Substitutions in a minibinder against an L,D-transpeptidase

The target, an L,D-transpeptidase from Hyphomicrobiales: MILAEAAKVYGPMPNEKFPIPAVDVSKVDSKYYRRTVRYESKEAPGTIIVDPHNFYVYRIEGDGAATRYGANVGRDGFLWSGDAYVGRKSEWATWTPPKEMIRRQPEAAKYAGGMPGGLDNPLGARTLHLYRNGAYTLYTIYASSEPESIGTGITSGCVGLLSQDMIHLYARTPVKTKVVVLPA

The starting design, a 72-residue minibinder: SEEALELARNYYIVKLAAGEEELYDEAKEEAEKAGDEEMLEILERIKRQGFSGMMVPEELYLEFSEEFLKRR

Predicted starting complex, target first:
Amino acid sequence: MILAEAAKVYGPMPNEKFPIPAVDVSKVDSKYYRRTVRYESKEAPGTIIVDPHNFYVYRIEGDGAATRYGANVGRDGFLWSGDAYVGRKSEWATWTPPKEMIRRQPEAAKYAGGMPGGLDNPLGARTLHLYRNGAYTLYTIYASSEPESIGTGITSGCVGLLSQDMIHLYARTPVKTKVVVLPA
Amino acid sequence: SEEALELARNYYIVKLAAGEEELYDEAKEEAEKAGDEEMLEILERIKRQGFSGMMVPEELYLEFSEEFLKRR
């Protein structure tokens, strides 16, 4: 995918509840731009595969093909692996900082009553919440606002995609979708 | 019931992830009594992370809190 095509794929999304700016695609290694790839898998079409080692997320399309998304994978994303499913989906969710974060970072105290959904919210535009056997795993695939973090493992959190990629994946991911998180 | 067990798990999970660490011993005791190894693994993960509560949407926090309290 050439740079001009990536700039269109990652262009602004002005019709979102909070308008999403374009990604500066020059800050993202081109191997992490969304594309269709050959990917052999026994998983059914629609299954999401998280590859923490290589910083990719795949959606299985069938016939040996998958859509591949670039990701960041934080320490929380490396601490868990196995089969899960999408138990909940959220758009522009409100987020409340935990007590520990407010104690360590006093500037977070202004959000103690809840940080509304928006561009600065760490949950971003979309989230997929992973469950196993009815229990919320705290494993989240979310929309990252930090394009330079794609392809790295130094962030906190679980798995972050560029906002345009996360919206693309979210729209194609019904509740109960199987998610396989590969070992790191 | 299975629904009641799932609600109790998710209540403790979101509370602990939001930093209500005083509930940890209660949650662990309940999981041990139930033989709930999956919950014990989740509790250990939350404890290792320091009860930071990072990616928990408020809507899930409120939902599991309200439904659980209605049942008590």

In the starting model, binder helices 1 and 3 lay along target residues R132 to L138. The loop after helix 3 placed M55 against target L123, T140 and Y142, and helix 4 met R88, T94, H129, Y131 and Y136. Every target residue named here is numbered 75 or higher, so lower numbers belong to the binder. All structures and changes in binding were computed, not measured. Each trial was built on and compared with the template, the best design up to that point.

1. R48K+L60P. R48, in helix 3, had no steady target contact, while L60, in helix 4, packed against target R88, H129 and Y136. The predictions suggested that the pair may render the binder less potent at binding than the template. No reliable pose emerged. Proline is the likelier cause, since it shortens a packing side chain and removes a helical backbone NH, but it was not tested alone.

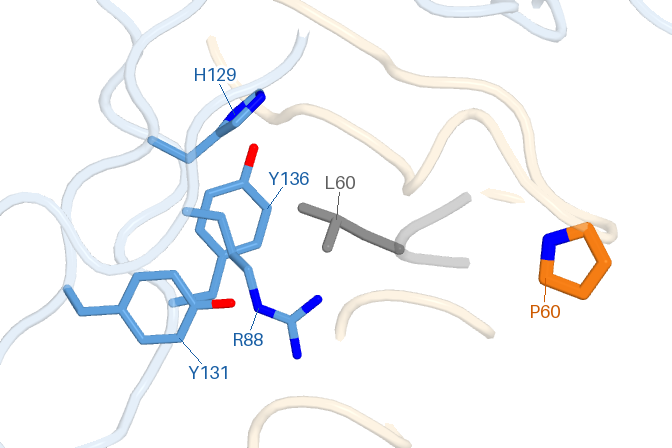
L60P overlaid on the template's pose near R88, H129 and Y136, with the old side chain gray, the new one orange and target residues blue. Throughout, dashed lines are the polar contacts of just the one model drawn; the description keeps to bonds found in a majority of the models.

2. E38D+F51K+M54I+E63Q. E38 formed a salt bridge with target R132 and a hydrogen bond with N133, and E63 paired with R88. In the loop, F51 grazed P98 and E100, and M54 grazed W95 and S156. Given these substitutions, the binder was expected to bind about as well as before, and the template stayed. D38 kept only N133, Q63 hydrogen-bonded to R88, K51 met E100 and I54 met L138. Either the two salt bridges were dispensable or the new contacts offset their loss.

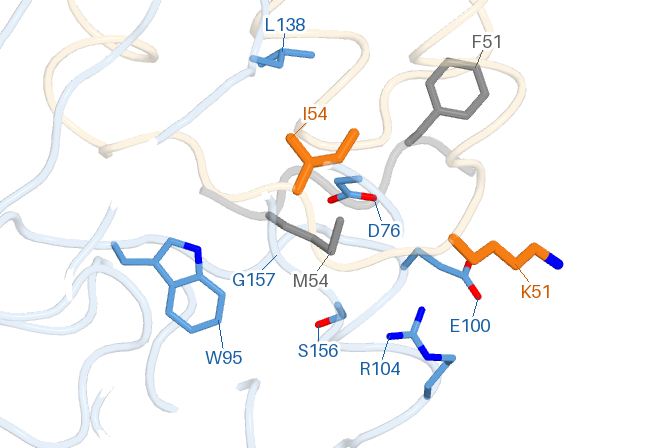
M54I and F51K with target W95, E100, L138 and S156.

3. N10E. N10, in helix 1, hydrogen-bonded to the target backbone at G134 and Y136. The variant showed a predicted loss in affinity and could not be placed with confidence. An asparagine amide can donate hydrogen bonds to backbone carbonyls, whereas the longer, charged glutamate cannot, which probably made it a poor fit.

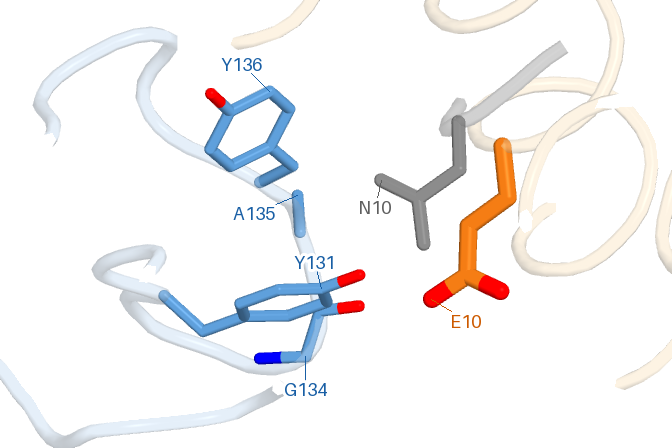
N10E beside target G134, A135 and Y136.

4. E63R. E63, in helix 4, made the salt bridge with target R88. The substitution reduced the computed affinity and left the pose uncertain. Since neutral glutamine had been tolerated in trial 2, repulsion between two arginines seemed a better explanation than the missing salt bridge.

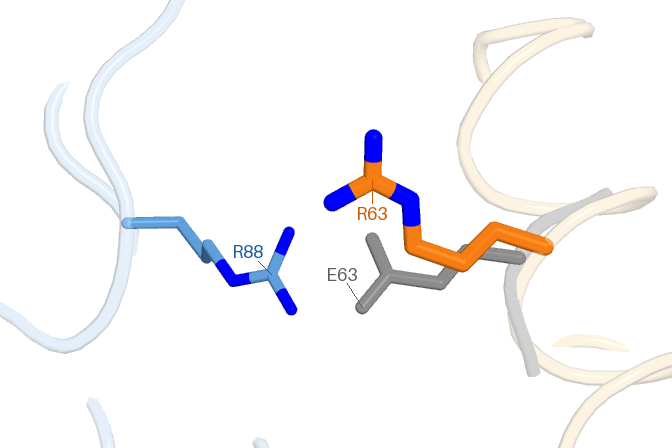
E63R overlaid on the template's pose beside target R88.

5. A18E+M55N+V56P+E58M. A18 brushed target P98 and K99, M55 packed against L123, T140 and Y142, and V56 touched Y136. E58 lay on T94, sharing a backbone hydrogen bond with it. The modelling suggested that this set may weaken binding, and it gave no dependable pose. A polar residue in the greasy M55 site and a proline next door were both plausible causes that could not be separated.

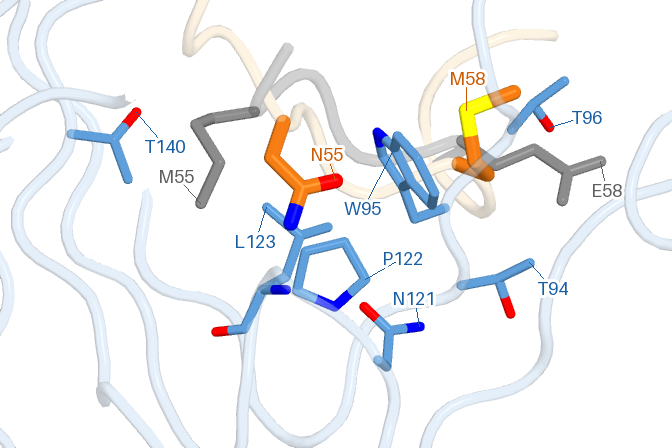
M55N and E58M overlaid on the template's pose, with target T94, L123 and T140.

6. R45Q. R45, in helix 3, hydrogen-bonded to the backbone of target T137. With glutamine, the binder was predicted to bind better, and this became the template. Q45 gave up that bond and only grazed L79, while binder F64 gained contact with Y136. These contacts hardly explained the gain, though a smaller side chain may have let the helix settle more comfortably.

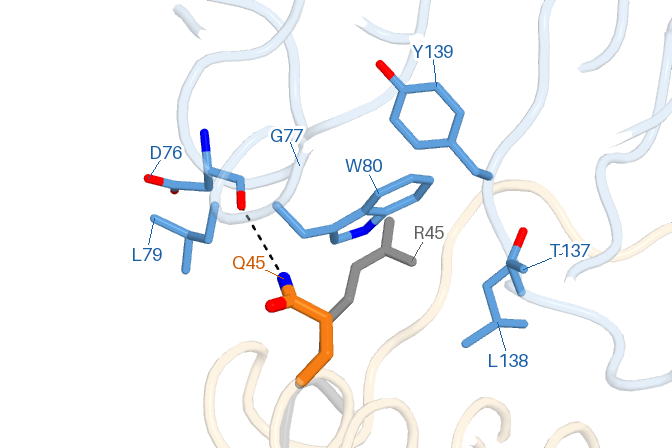
R45Q with target L79, W80 and T137.

7. Q49L. Q49, in helix 3, had hydrogen-bonded to target D76 at the start but now only brushed D76 and G77. The variant showed a large predicted gain in affinity and was carried forward. L49 packed against R75, D76 and L79. In the adjoining loop, S52 and M54 gained backbone hydrogen bonds to R75 and D76, and M55 reached G157. Leucine probably supplied a nonpolar anchor that also helped seat the loop.

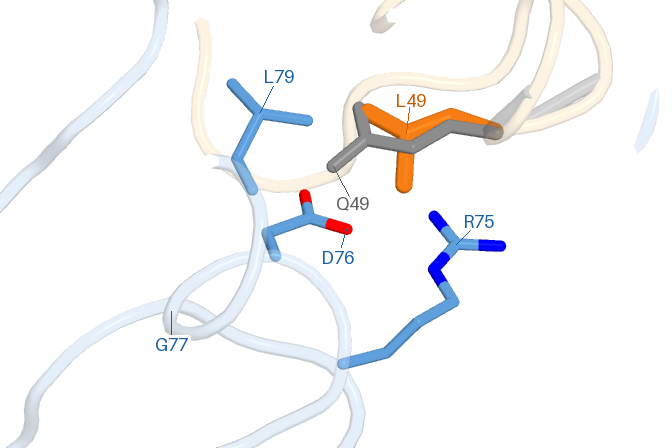
Q49L with target R75, D76 and L79.

8. V14I+I42L+E58L+L62Q. V14 packed on target Y136, I42 grazed A135 and Y136, and L62 had no steady contact. E58 lay on T94 and hydrogen-bonded to T94 and T96. Together the substitutions enhanced the predicted affinity, and all were kept. I14 stayed on Y136, L42 packed on T137, and Q62 remained free. L58 held T94 and T96 through backbone hydrogen bonds, so the carboxylate appeared unnecessary. Binder R9 and N10 also gained A135. Snugger packing may have helped, but no single change could be credited.

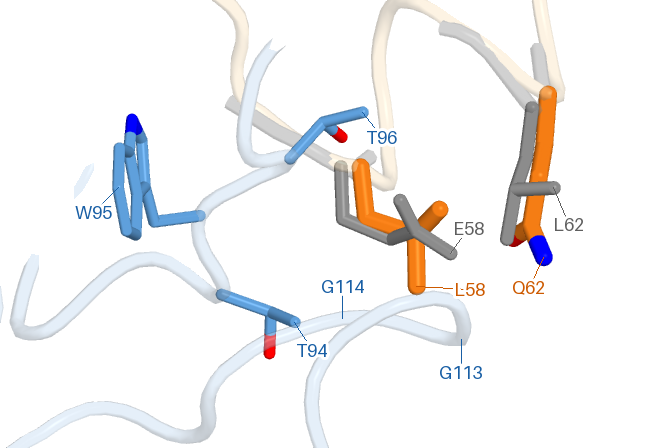
E58L and L62Q with target T94, W95 and T96.

9. Q45R. In the current template, Q45 packed against target L79 and W80. The calculations indicated that restoring arginine may render the binder less potent at binding, so glutamine stayed. R45 touched W80 and regained the bond to T137, but L49 lost L79 and E38 lost its salt bridge. The longer side chain seemed to buy one hydrogen bond at its neighbors' expense, consistent with trial 6.

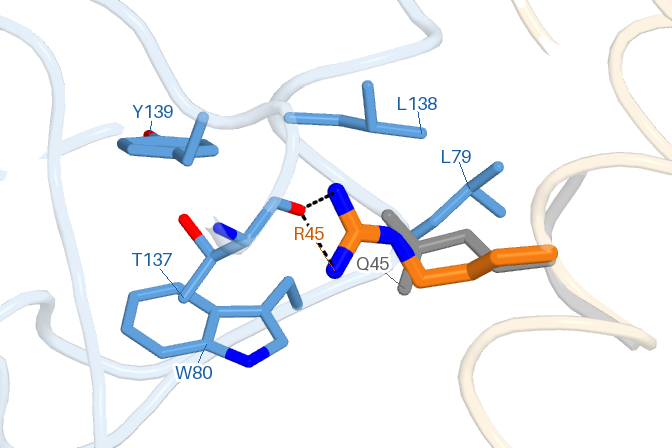
Q45R with target L79, W80 and T137.

10. N10F+E41D+S52E+G53V. N10 bonded to the target backbone at G134 and Y136, and E41 had no steady contact. In the loop, S52 rested on P98 and G53 grazed D76 and P98. Given this set, the binder was expected to bind far worse. F10 packed against Y131 and G134 to Y136 without the hydrogen bonds, E52 paired with R104, and V53 touched L138. Binder E21 also came close to the like-charged E100. Losing the N10 amide would fit trial 3, although that repulsion or replacing the flexible glycine could also have contributed.

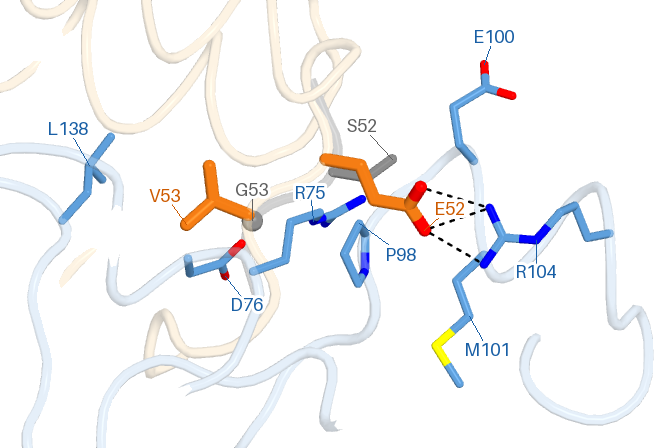
S52E and G53V with target R75, P98, R104 and L138.

11. F64N. F64, in helix 4, packed against target Y136. The variant showed a large predicted loss in affinity. N64 made no steady contact, and distant contacts faded too, including L49 with L79 and S52 with P98. The phenyl ring probably both covered the tyrosine and helped hold the binder in register, which a small polar residue could not do.

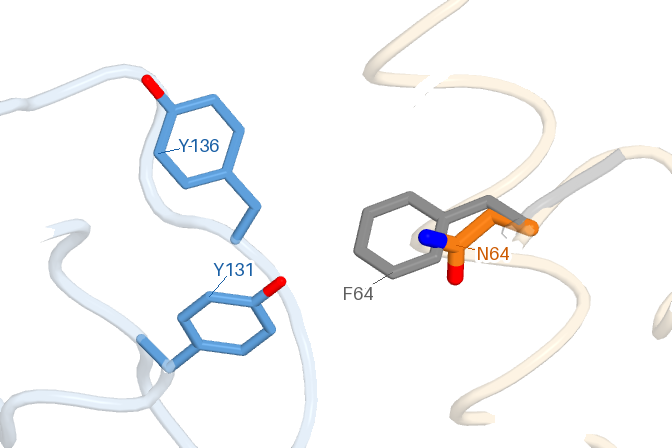
F64N with target Y131 and Y136.

12. E41K+L49D+P57V+L60Y. E41 had no steady contact, L49 packed on target D76 and L79, P57 on H129, and L60 on R88, H129 and Y136. The substitutions sharply reduced the computed affinity, and no convincing pose was found. Aspartate at 49 would put a negative charge beside D76 and remove the leucine favored in trial 7, but the changes at 57 and 60 may have shared the blame.

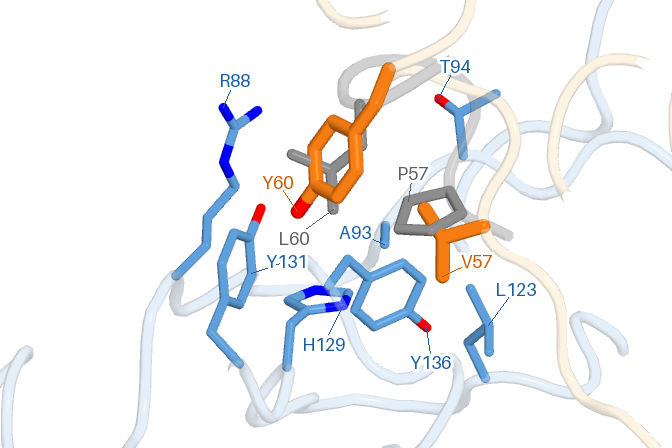
L60Y and P57V with target R88, H129 and Y136.

13. Q45F. Q45 lay against target L79 and W80. The prediction was that phenylalanine may make the binder less potent at binding than the template. F45 kept both contacts and added L138, but L49 lost L79 and M55 lost C158. As with arginine, a bulkier residue here seemed to ease L49 off its partner.

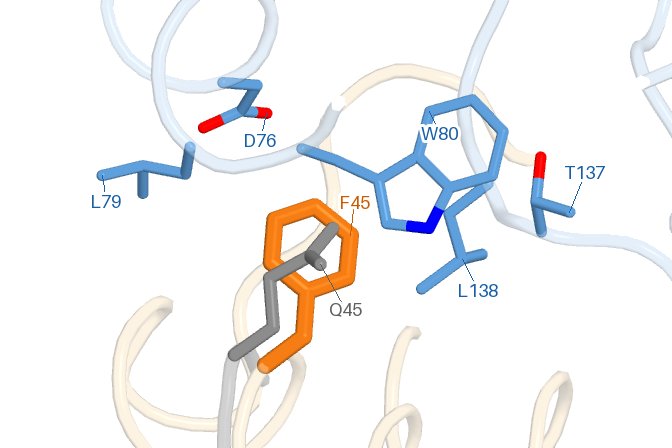
Q45F with target L79, W80 and L138.

14. I13M+I14M+R48Y+M55V. I13 packed on target L138, I14 on Y136, and R48 grazed L79. M55 reached L123, T140, Y142 and C158, with a backbone hydrogen bond to Y136. With these substitutions the binder was expected to bind far worse, and its pose was unresolved. Short, branched valine probably could not fill the methionine's pocket. As in trial 5, however, M55 was not changed alone.

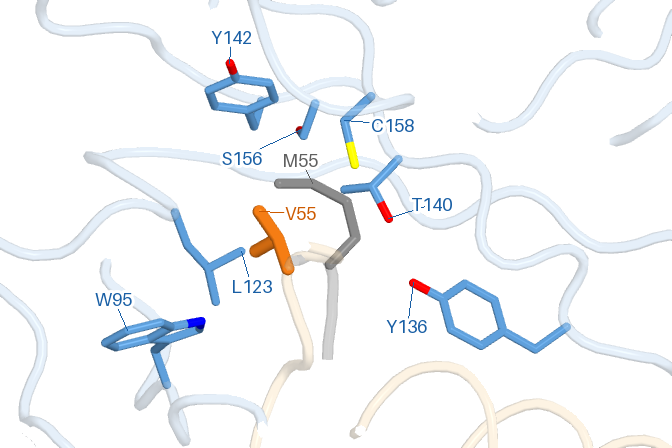
M55V with target L123, T140, Y142 and C158.

15. E38P. E38, in helix 3, packed on target R132, formed a salt bridge with it and hydrogen-bonded to N133. The variant showed a large predicted loss in affinity. P38 barely reached N133, and binder E6 lost N133 while M54 lost W95. Because aspartate had been tolerated without the salt bridge in trial 2, the likelier causes were the near-complete loss of contact and proline's constraint on the helix.

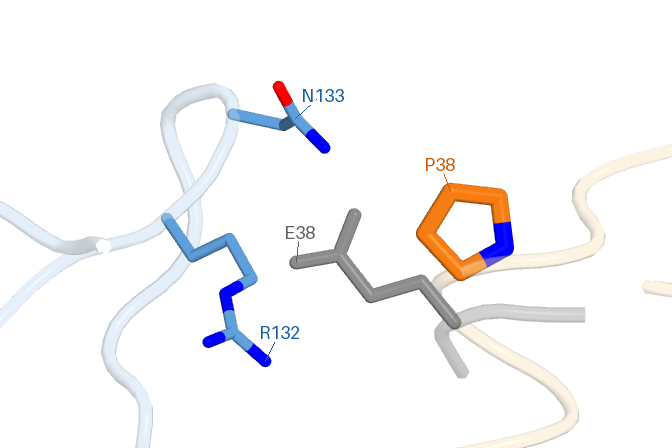
E38P with target R132 and N133.

16. E38F+F68Y. E38 again started from its contacts with target R132 and N133, while F68, in helix 4, had no steady contact. The pair enhanced the predicted affinity and became the template. F38 packed against R132, N133 and A135, and Y68 stayed clear of the target. Broad aromatic packing plausibly more than replaced the polar bonds, though an indirect effect of Y68 could not be excluded.

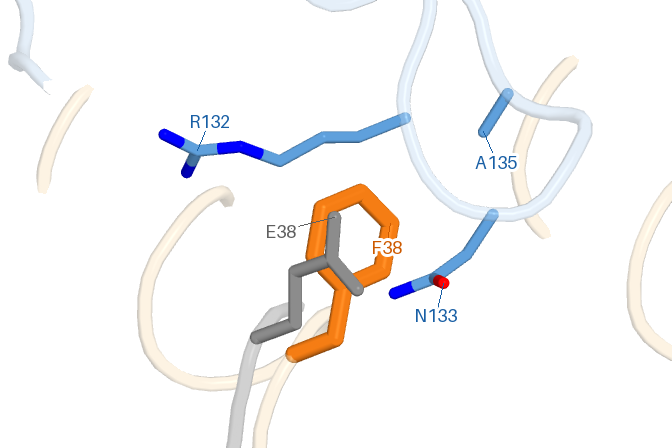
E38F with target R132, N133 and A135.

The best design overall carried V14I+E38F+I42L+R45Q+Q49L+E58L+L62Q+F68Y. It was predicted to bind far better than the starting design, with a confidently modelled interface.

Its sequence: SEEALELARNYYIIKLAAGEEELYDEAKEEAEKAGDEFMLELLEQIKRLGFSGMMVPLELYQEFSEEYLKRR

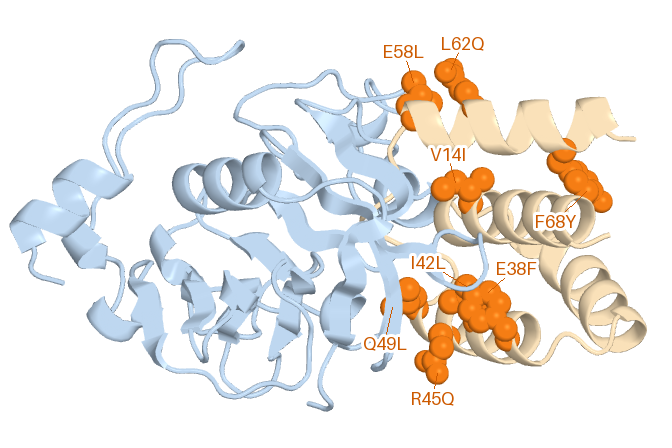
The final complex, with the target pale blue, the binder pale orange and side chains that differ from the start as orange spheres.

For this target, the predictions favored nonpolar packing held in place by hydrogen bonds to the backbone. The clearest preferences were leucine at binder position 49, against target R75 and L79, and phenylalanine at 64, against Y136. Position 10 favored asparagine, able to bond to the backbone of G134 and Y136, and position 45 favored glutamine over the bulkier arginine or phenylalanine. With less certainty, because they changed only alongside other residues, the predictions favored an aromatic ring at 38 over R132 to A135, methionine at 55 in the pocket lined by L123, T140, Y142 and C158, and leucine at 60 against R88, H129 and Y136. Position 63, facing R88, suited glutamate and appeared to tolerate glutamine.

The predictions argued against proline in the contacting helices, positive charge facing R88, negative charge at 10 and probably at 49, and small polar replacements for the hydrophobic anchors. An added salt bridge or hydrogen bond did not reliably improve predicted binding, particularly when neighboring residues lost their packing.